Nanobody substitutions against an ASCH domain-containing protein

The target is an ASCH domain-containing protein from Actinomycetota: MLELGLPGSHRARLNALVMAQQKTATAGLWDEYLEEGELVEEVGEHLYLVNDLGEPIGEIEVTRVDIRKFKDVDLEFALAEGESFEDIEHWRKEHRAFWSANAEPEMQSAGHEGWRITNESLVVCVWFRLVKRNS

The starting nanobody, numbered sequentially along its chain, is: QVQLQESGGGLVQAGGSLRLSCAASGYILIGFEVGWYRQAPGKEREFVAAIIGGRNTEYADSVKGRFTISRDNAKNTVYLQMNSLKPEDTAVYYCAASRPRRLGGVYWGQGTQVTVSS

Predicted complex (target, then binder):
């Protein structure tokens, strides 16, 4: 089962984008996977989107996984995220701002003094497709 | 795996106050969105409050003005201050944490009982 964000308006928005096939990719930060001890998603993995009640609403299949430097994330991926990024500079601005506010203080508090998001930071680019709708 | 633990629940009279705490064992919550949810017997789990999008807070209409969610980064703890409690607030309260925008799941605590007597 895949809980895409916390229950509420945020999950509803992300689920709607996936169910409309507007969102077919998402970005993670490699260092956060390491801090959590989580494995990166694998090609061919099936995930079942759930609503706020935990009921399945659809099924996705992971189709591609790339680990790229922040500077090497391209427009194809930015558009696939389905969150109205119009160009790669818009994607970079939003993600740098986001990870500076969230990941930097976390990594520094975890003992990684001087850690910051840079052009060399590794981004986990996970691609997927909607394979079934239950709604 | 991130493990969350709630504490601070208990029995309180209507009009009273409780403060719930949510902490993660061995992990830093600063980079997570954190929310509080509750479930009363025979009812569906419902949203109470969240810190999302970095530092923005959201509240269910039923608790606005009475409940306050906050984060203490030095103590690696998220709190839910519950004031002016009503019998309708009786439920098991759960905290949840998620990495924003990642396919990674949501991490849930086991819950803490809050009982408000009339």
């Amino acid at each position: 089962m895949l809980e895409l964000g916390l229950p509420g308006s945020h999950r509803a928005r992300l689920n709607a984008l996936v169910m409309a096939q507007q969102k077919t990719a998402t970005a993670g930060l490699w260092d956060e996977y390491l801090e959590e001890g989580e494995l990166v998603e694998e090609v061919g993995e099936h995930l079942y989107l759930v609503n706020d009640l935990g009921e399945p609403i659809g099924e996705i299949e992971v189709t591609r996984v790339d680990i790229r430097k922040f500077k090497d994330v391209d427009l194809e991926f930015a558009l696939a995220e389905g969150e109205s990024f119009e160009d790669i500079e818009h994607w970079r601005k939003e993600h740098r701002a986001f990870w500076s506010a969230n990941a930097e203080p976390e990594m520094q508090s975890a003992g990684h003094e001087g850690w910051r998001i840079t052009n060399e930071s590794l981004v986990v680019c996970v691609w997927f497709r909607l394979v079934k709708r239950n709604s | 795996q991130v493990q969350l633990q709630e504490s601070g629940g208990g029995l309180v009279q209507a009009g009273g106050s409780l403060r719930l705490s949510c902490a993660a064992s061995g992990y830093i919550l600063i980079g997570f969105e954190v929310g509080w949810y509750r479930q009363a017997p025979g009812k569906e789990r419902e949203f109470v409050a969240a810190i999302i999008g970095g530092r923005n807070t959201e509240y269910a209409d039923s608790v606005k003005g009475r409940f306050t969610i906050s984060r203490d980064n030095a103590k690696n703890t998220v709190y839910l201050q519950m004031n002016s409690l009503k019998p309708e607030d009786t439920a098991v309260y759960y905290c949840a944490a998620s990495r924003p925008r990642r396919l990674g799941g949501v991490y849930w605590g086991q819950g803490t009982q809050v009982t408000v007597s009339s």

All structures and binding effects described here are computed predictions, not experimental measurements.

How does the starting design respond to I30S, G31Y, P100V and R101F?

Prediction: This variant is inferior by the score, so the start remains the incumbent. In CDR3, Phe101 trades arginine's salt bridge with target Glu83 for contact with target His95 and Phe98. In CDR1, Tyr31 reaches target Glu32, Glu36 and Ala103, while binder Tyr27 and Phe32 lose interactions with that same Glu36. The loop may accommodate tyrosine poorly, but no substitution is isolated.

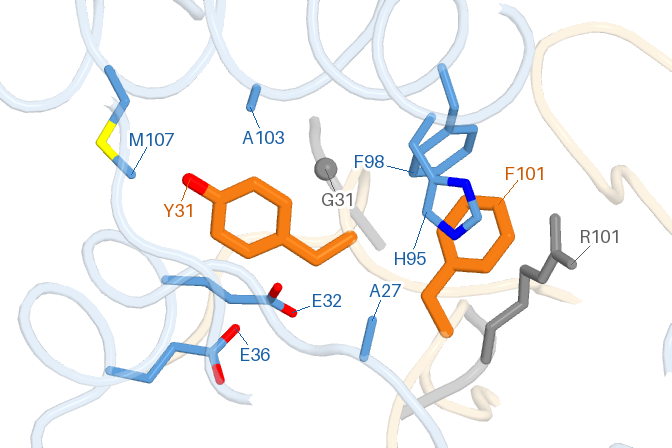
R101F and G31Y near target Glu32, Glu36, His95 and Phe98, with old side chains gray, new ones orange and target residues blue. Here and below, any dashes link polar atoms that lie close in one sampled model; the description keeps to bonds found in a majority of the models.

What follows from N56I, S98V, R101F and V106T?

Prediction: The set is expected to help, and it becomes the incumbent. Phe101 again gives up the salt bridge, now settling against target His95, Phe98 and Trp99, an aromatic patch that plausibly suits a ring. Val98 extends its contact from target Leu6 to Gly5. Thr106 replaces valine's packing with hydrogen bonds to target Glu3 and Arg11. Binder position 56 makes no steady contact before or after.

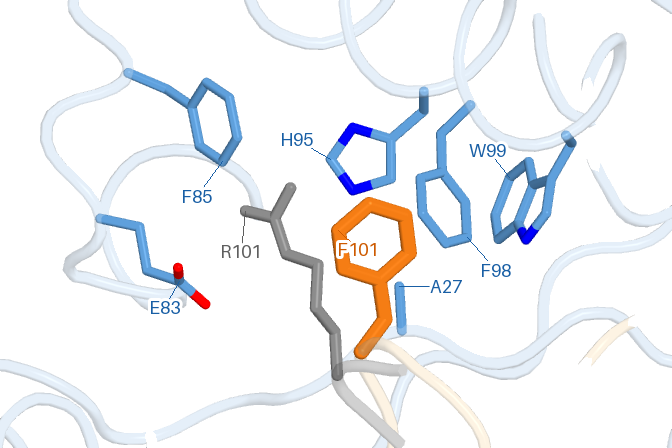
R101F among target Glu83, His95, Phe98 and Trp99.

What do I30S and E33D do in CDR1?

Prediction: This variant is superior by the score, and both substitutions carry forward. Ser30 keeps isoleucine's contact with target Pro105 and hydrogen-bonds to the backbone of target Glu106, suggesting that a small polar residue suits this helix surface. Asp33 meets target Leu6 as glutamate did. Framework Arg71 gains a hydrogen bond to the backbone of target Ala101.

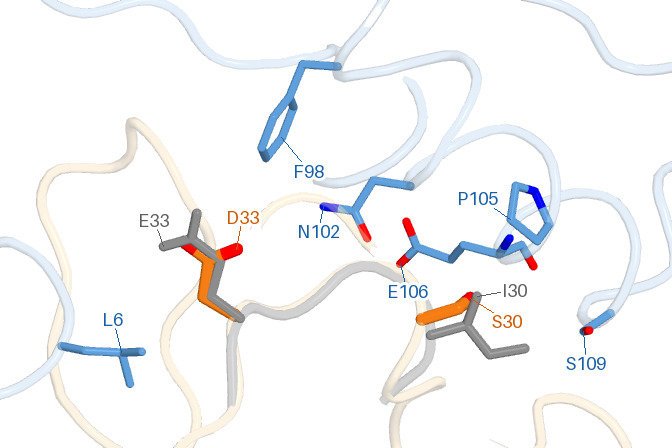
I30S and E33D with target Leu6, Pro105 and Glu106.

How do G31L, F32Y, G53L and G105Q fare?

Prediction: The score is about level, and the incumbent stays. Leu31 and Leu53 lie against target Phe98, which the glycines scarcely engaged, and Tyr32 hydrogen-bonds to target Glu36. Gln105 remains peripheral. Losses may offset the gains: binder Ile28 leaves target Ser109 and Ala110, and Ser30 loses its hydrogen bond.

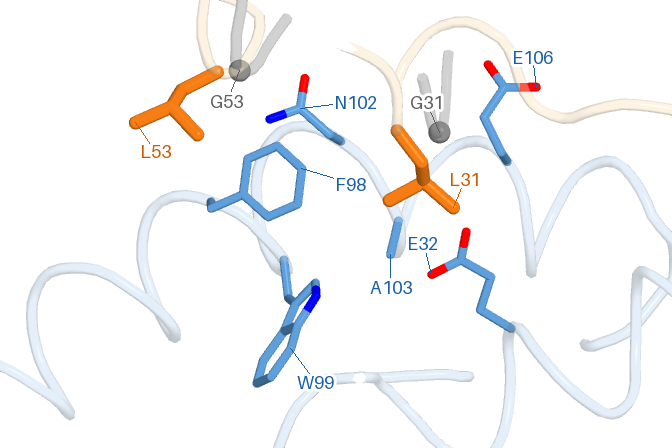
G31L and G53L beside target Glu32, Phe98, Asn102 and Ala103.

What is the effect of Y27K, D33I, R55V and R102V?

Prediction: They are expected to hurt badly, and the binder cannot be placed reliably. In the incumbent, Arg102 forms a salt bridge with target Glu36 and a hydrogen bond with target Tyr33. A valine side chain can supply neither, making R102V a plausible but unproven cause.

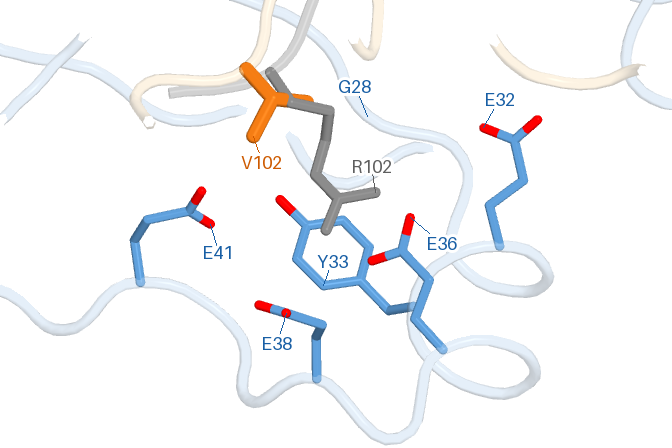
R102V laid onto the earlier design's pose, near target Tyr33, Glu36 and Glu38.

Where do I28Y, G31E, G53L and E58Q leave the design?

Prediction: It is expected to be a much weaker binder. Gly31 offered a backbone hydrogen bond to target Asn102, whereas Glu31 puts negative charge beside target Glu32, Glu36 and Glu106, so repulsion is likely. Gln58 also loses glutamate's hydrogen bond to target His10, and Tyr28 lacks isoleucine's contact with target Ala110.

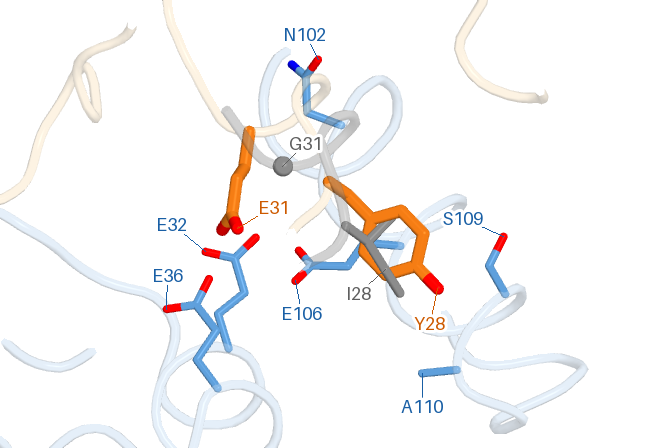
G31E and I28Y with target Glu32, Glu36, Glu106 and Ser109.

What happens with G35N, A50S, A96G and G105E?

Prediction: The variant is far inferior by the score and yields no trustworthy complex. The incumbent's small residues at 35, 50 and 96 only graze target Leu6, and its Gly105 grazes target Glu3. Crowding or charge repulsion is possible, but such faint contacts do not settle the cause.

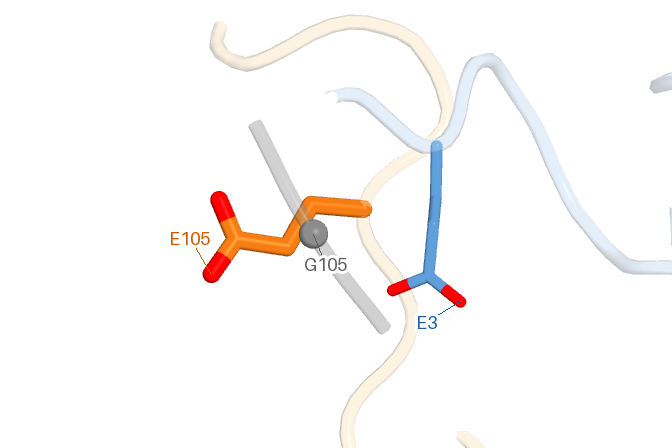
G105E laid onto the earlier design's pose, beside target Glu3.

How does the incumbent take S30M, I52V, A96V and L103M?

Prediction: The set is expected to hurt greatly, leaving the binding mode uncertain. The incumbent's Leu103 occupies a largely hydrophobic pocket lined by target Leu2, Thr26, Leu47, Ile60 and Phe128, which flexible methionine may fit less well. Changing Ser30 at the target helix, or Ile52 beside target His10, could also matter.

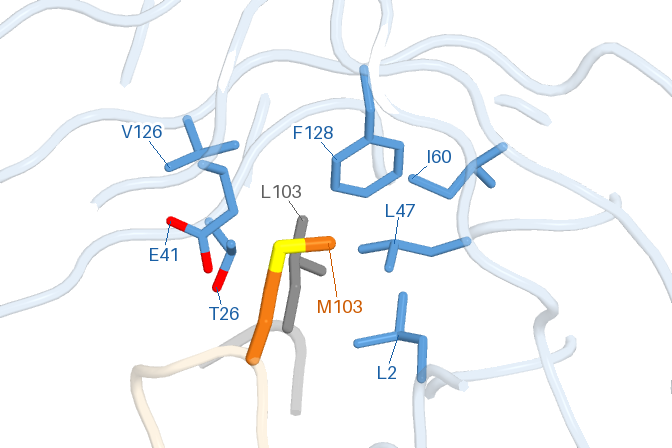
L103M among target Leu2, Thr26, Leu47, Ile60 and Phe128.

What comes of pairing I28S with G31L?

Prediction: A weaker binder is expected. Leu31 spreads across target Glu32, Phe98, Asn102, Ala103 and Glu106, but the shorter Ser28 gives up target Ser109 and Ala110. Farther away, binder Phe101 loses target Trp99 and binder Thr106 loses a hydrogen bond to target Glu3. Local packing may come at the expense of CDR3's fit.

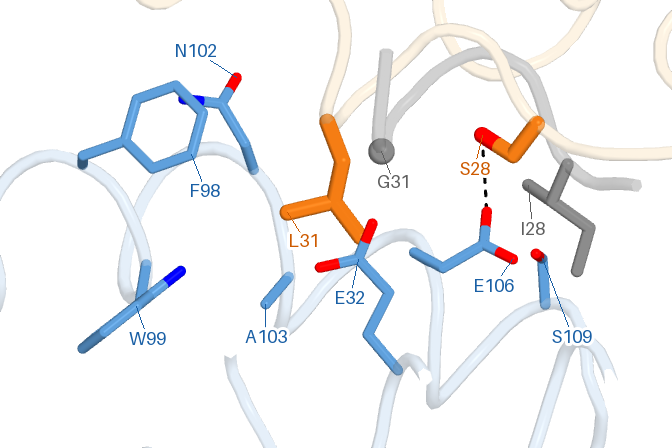
G31L and I28S near target Phe98, Asn102, Glu106 and Ser109.

And what of G31L paired with F32Y?

Prediction: This pair is inferior by the score. Leu31 again exchanges glycine's backbone hydrogen bond for packing around target Phe98 and Asn102, while Tyr32, like phenylalanine, only brushes target Glu36. Binder Ile28 loses target Ala110 and binder Ser30 loses its bond to target Glu106, which may outweigh the added contact.

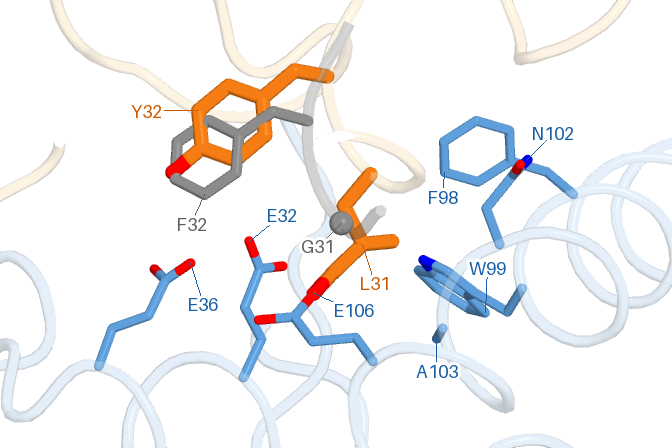
G31L and F32Y with target Glu32, Glu36, Phe98 and Asn102.

How do G53L, R55T, V98T and P100V compare with the incumbent?

Prediction: They are expected to hurt. Leu53 gains contact with target Phe98 and Val100 preserves proline's, but Thr55 loses arginine's contact with target Ala101. Thr98 still meets target Gly5 and Leu6, although its hydroxyl may suit that nonpolar spot less than valine's methyl group.

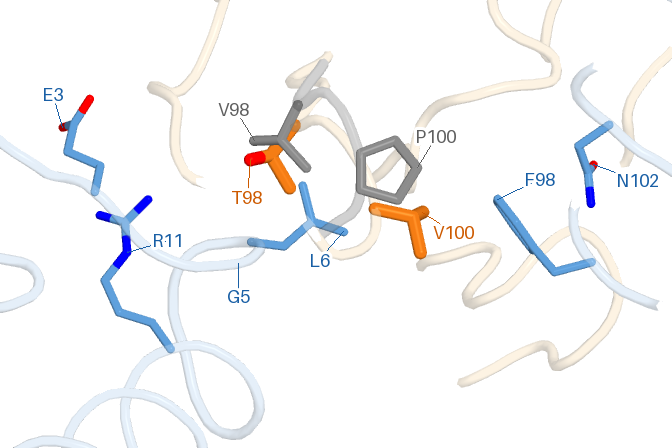
V98T and P100V beside target Gly5, Leu6 and Phe98.

What results from Y27W, D33Y, E58I and V98W?

Prediction: The variant is expected to bind far more weakly, and its placement is unreliable. The incumbent's Asp33 and Val98 both rest against target Leu6, where large rings may not fit. An isoleucine side chain also cannot reproduce binder Glu58's hydrogen bond to target His10.

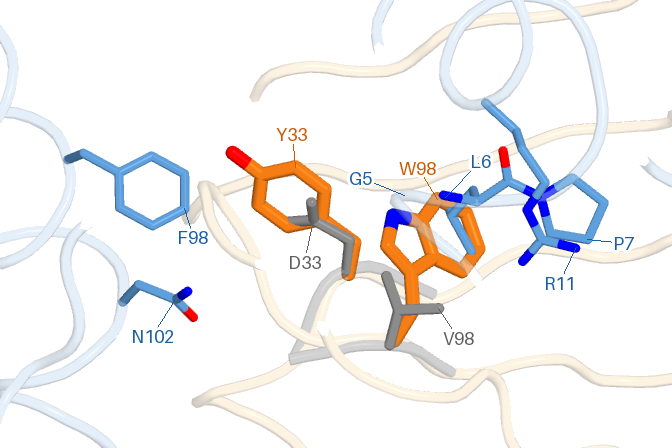
V98W and D33Y laid onto the earlier design's pose, near target Gly5, Leu6 and Pro7.

How do Y27W, S30N, G35K and V98L perform?

Prediction: They are far inferior by the score, with no dependable structure to inspect. Lys35 and Leu98 would add bulk where the incumbent's glycine and valine face target Leu6, and Asn30 could disturb serine's fit beside target Pro105 and Glu106. These explanations rest on the old contacts alone.

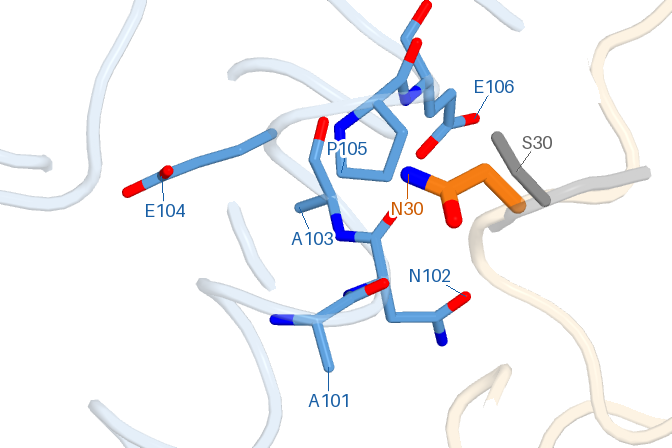
S30N laid onto the earlier design's pose, by target Asn102, Pro105 and Glu106.

What about S30Y, V34E, G35Y and V98Y?

Prediction: A much weaker binder is expected, and no convincing arrangement emerges. Tyrosines replace compact residues facing target Pro105, Gly5 and Leu6, so crowding is plausible. Binder Val34 has little target contact, and a charge there might instead disturb the nanobody's own fold.

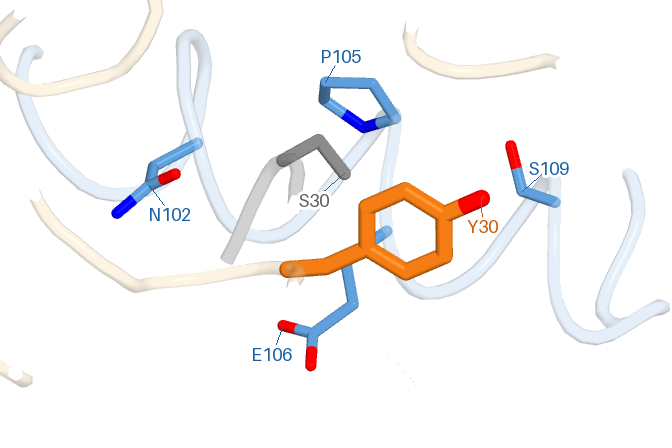
S30Y laid onto the earlier design's pose, near target Pro105, Glu106 and Ser109.

What do D33M and G105I do together?

Prediction: They are expected to hurt severely, and the complex cannot be modelled with confidence. In the incumbent, Asp33 contacts target Leu6 and Gly105 skims target Glu3. These contacts explain little, though isoleucine might restrict a CDR3 bend that glycine permits.

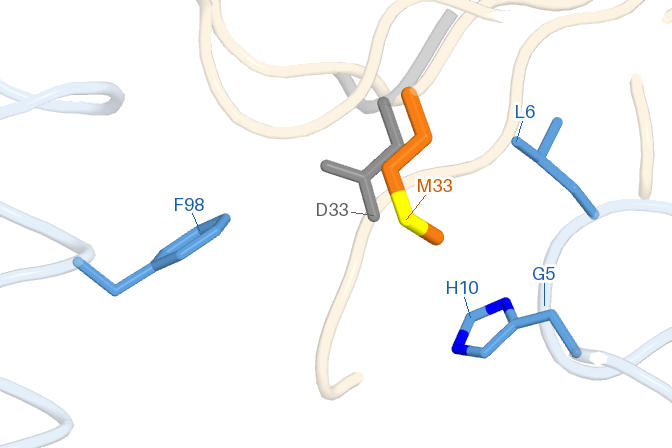
D33M with target Gly5, Leu6, His10 and Phe98.

How does the combination of I28S, G31L, G53L and P100V fare?

Prediction: It is expected to be a stronger binder and becomes the incumbent. Leu31 and Leu53 replace glycines to join Val100 around target Phe98, while Ser28 trades isoleucine's wider packing for a hydrogen bond to target Glu106. Each substitution also appears in a losing variant, so the benefit seems to depend on the combination, perhaps through a shared hydrophobic cluster.

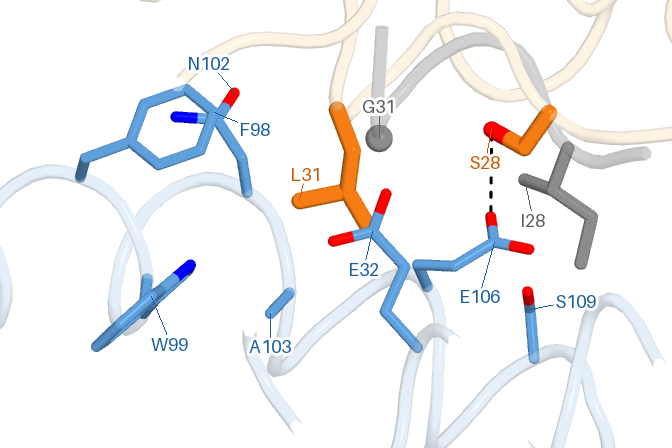
G31L and I28S beside target Glu32, Phe98, Asn102 and Glu106.

What follows from G35F, E58S, V98N and L103F?

Prediction: This variant is far inferior by the score, and it docks differently. Ser58 leaves target His10 for target Leu53 and Glu55, while Phe35 and Asn98 move from around target Leu6 toward target Met1. Phe103 lacks leucine's contact with target Phe128. The new contacts probably reflect a displaced binder more than a better fit.

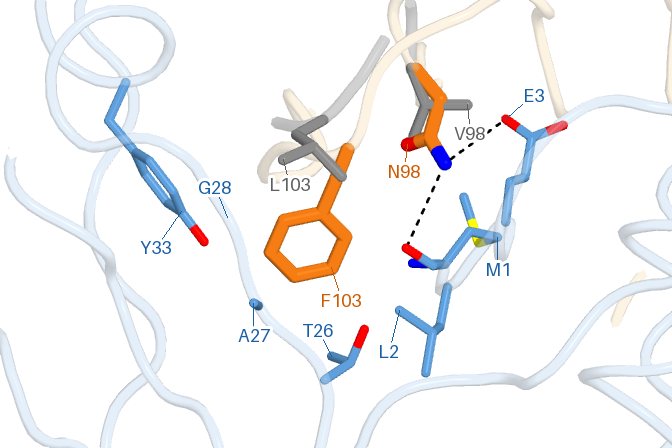
L103F and V98N, with the old binder laid onto the new pose, near target Met1, Leu2, Glu3 and Thr26.

What is the effect of L31G, L53G, V98L and T106V?

Prediction: The set is expected to hurt greatly. Restoring the glycines strips leucine packing from target Phe98. Val106 keeps the backbone hydrogen bond to target Glu3 but, lacking a hydroxyl, loses the bond to target Arg11. Leu98 meets the same target residues as valine, and the share of each substitution is unknown.

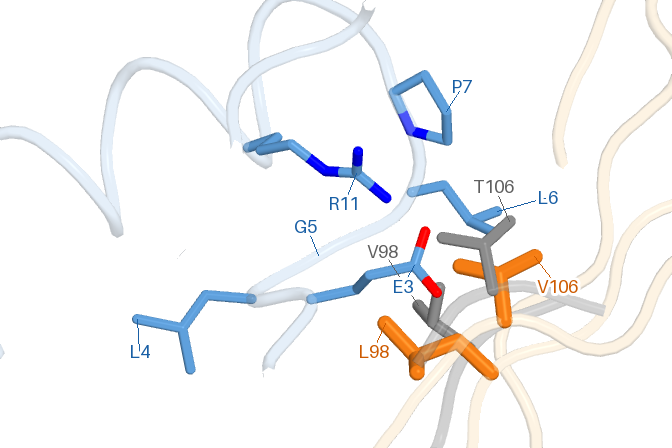
T106V and V98L with target Glu3, Gly5, Leu6 and Arg11.

The best design overall carries I28S, I30S, G31L, E33D, G53L, N56I, S98V, P100V, R101F and V106T. It is far superior to the start by the score, and its interface is confidently predicted. Its sequence is: QVQLQESGGGLVQAGGSLRLSCAASGYSLSLFDVGWYRQAPGKEREFVAAIILGRITEYADSVKGRFTISRDNAKNTVYLQMNSLKPEDTAVYYCAAVRVFRLGGTYWGQGTQVTVSS

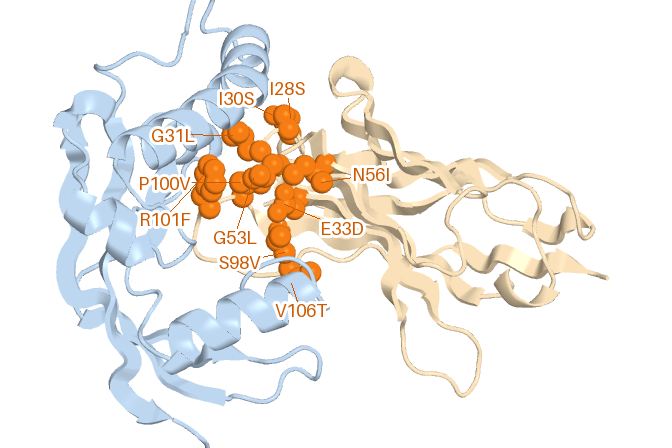
The whole final complex, with the target pale blue, the binder pale orange and side chains that differ from the start as orange spheres.

The predictions favor a binder that surrounds target Phe98 with nonpolar side chains: Leu31, Leu53 and Val100 together, plus an aromatic Phe101 that also reaches target His95 and Trp99. They keep binder Leu103 against target Leu2, Thr26 and Phe128, and a compact Val98 against target Gly5 and Leu6.

Among polar groups, they favor binder Arg99 and Arg102 facing the acidic patch of target Glu32, Glu36 and Glu38. Hydrogen bonds come from small serines at binder positions 28 and 30 along the target helix, from Glu58 to target His10, and from Thr106 to target Glu3 and Arg11.

They disfavor variants with negative charge at binder position 31, bulk at 35 or 98, or replacements for Glu58, Arg102 or Leu103. Because every variant changes several residues, these preferences are best supported as combinations.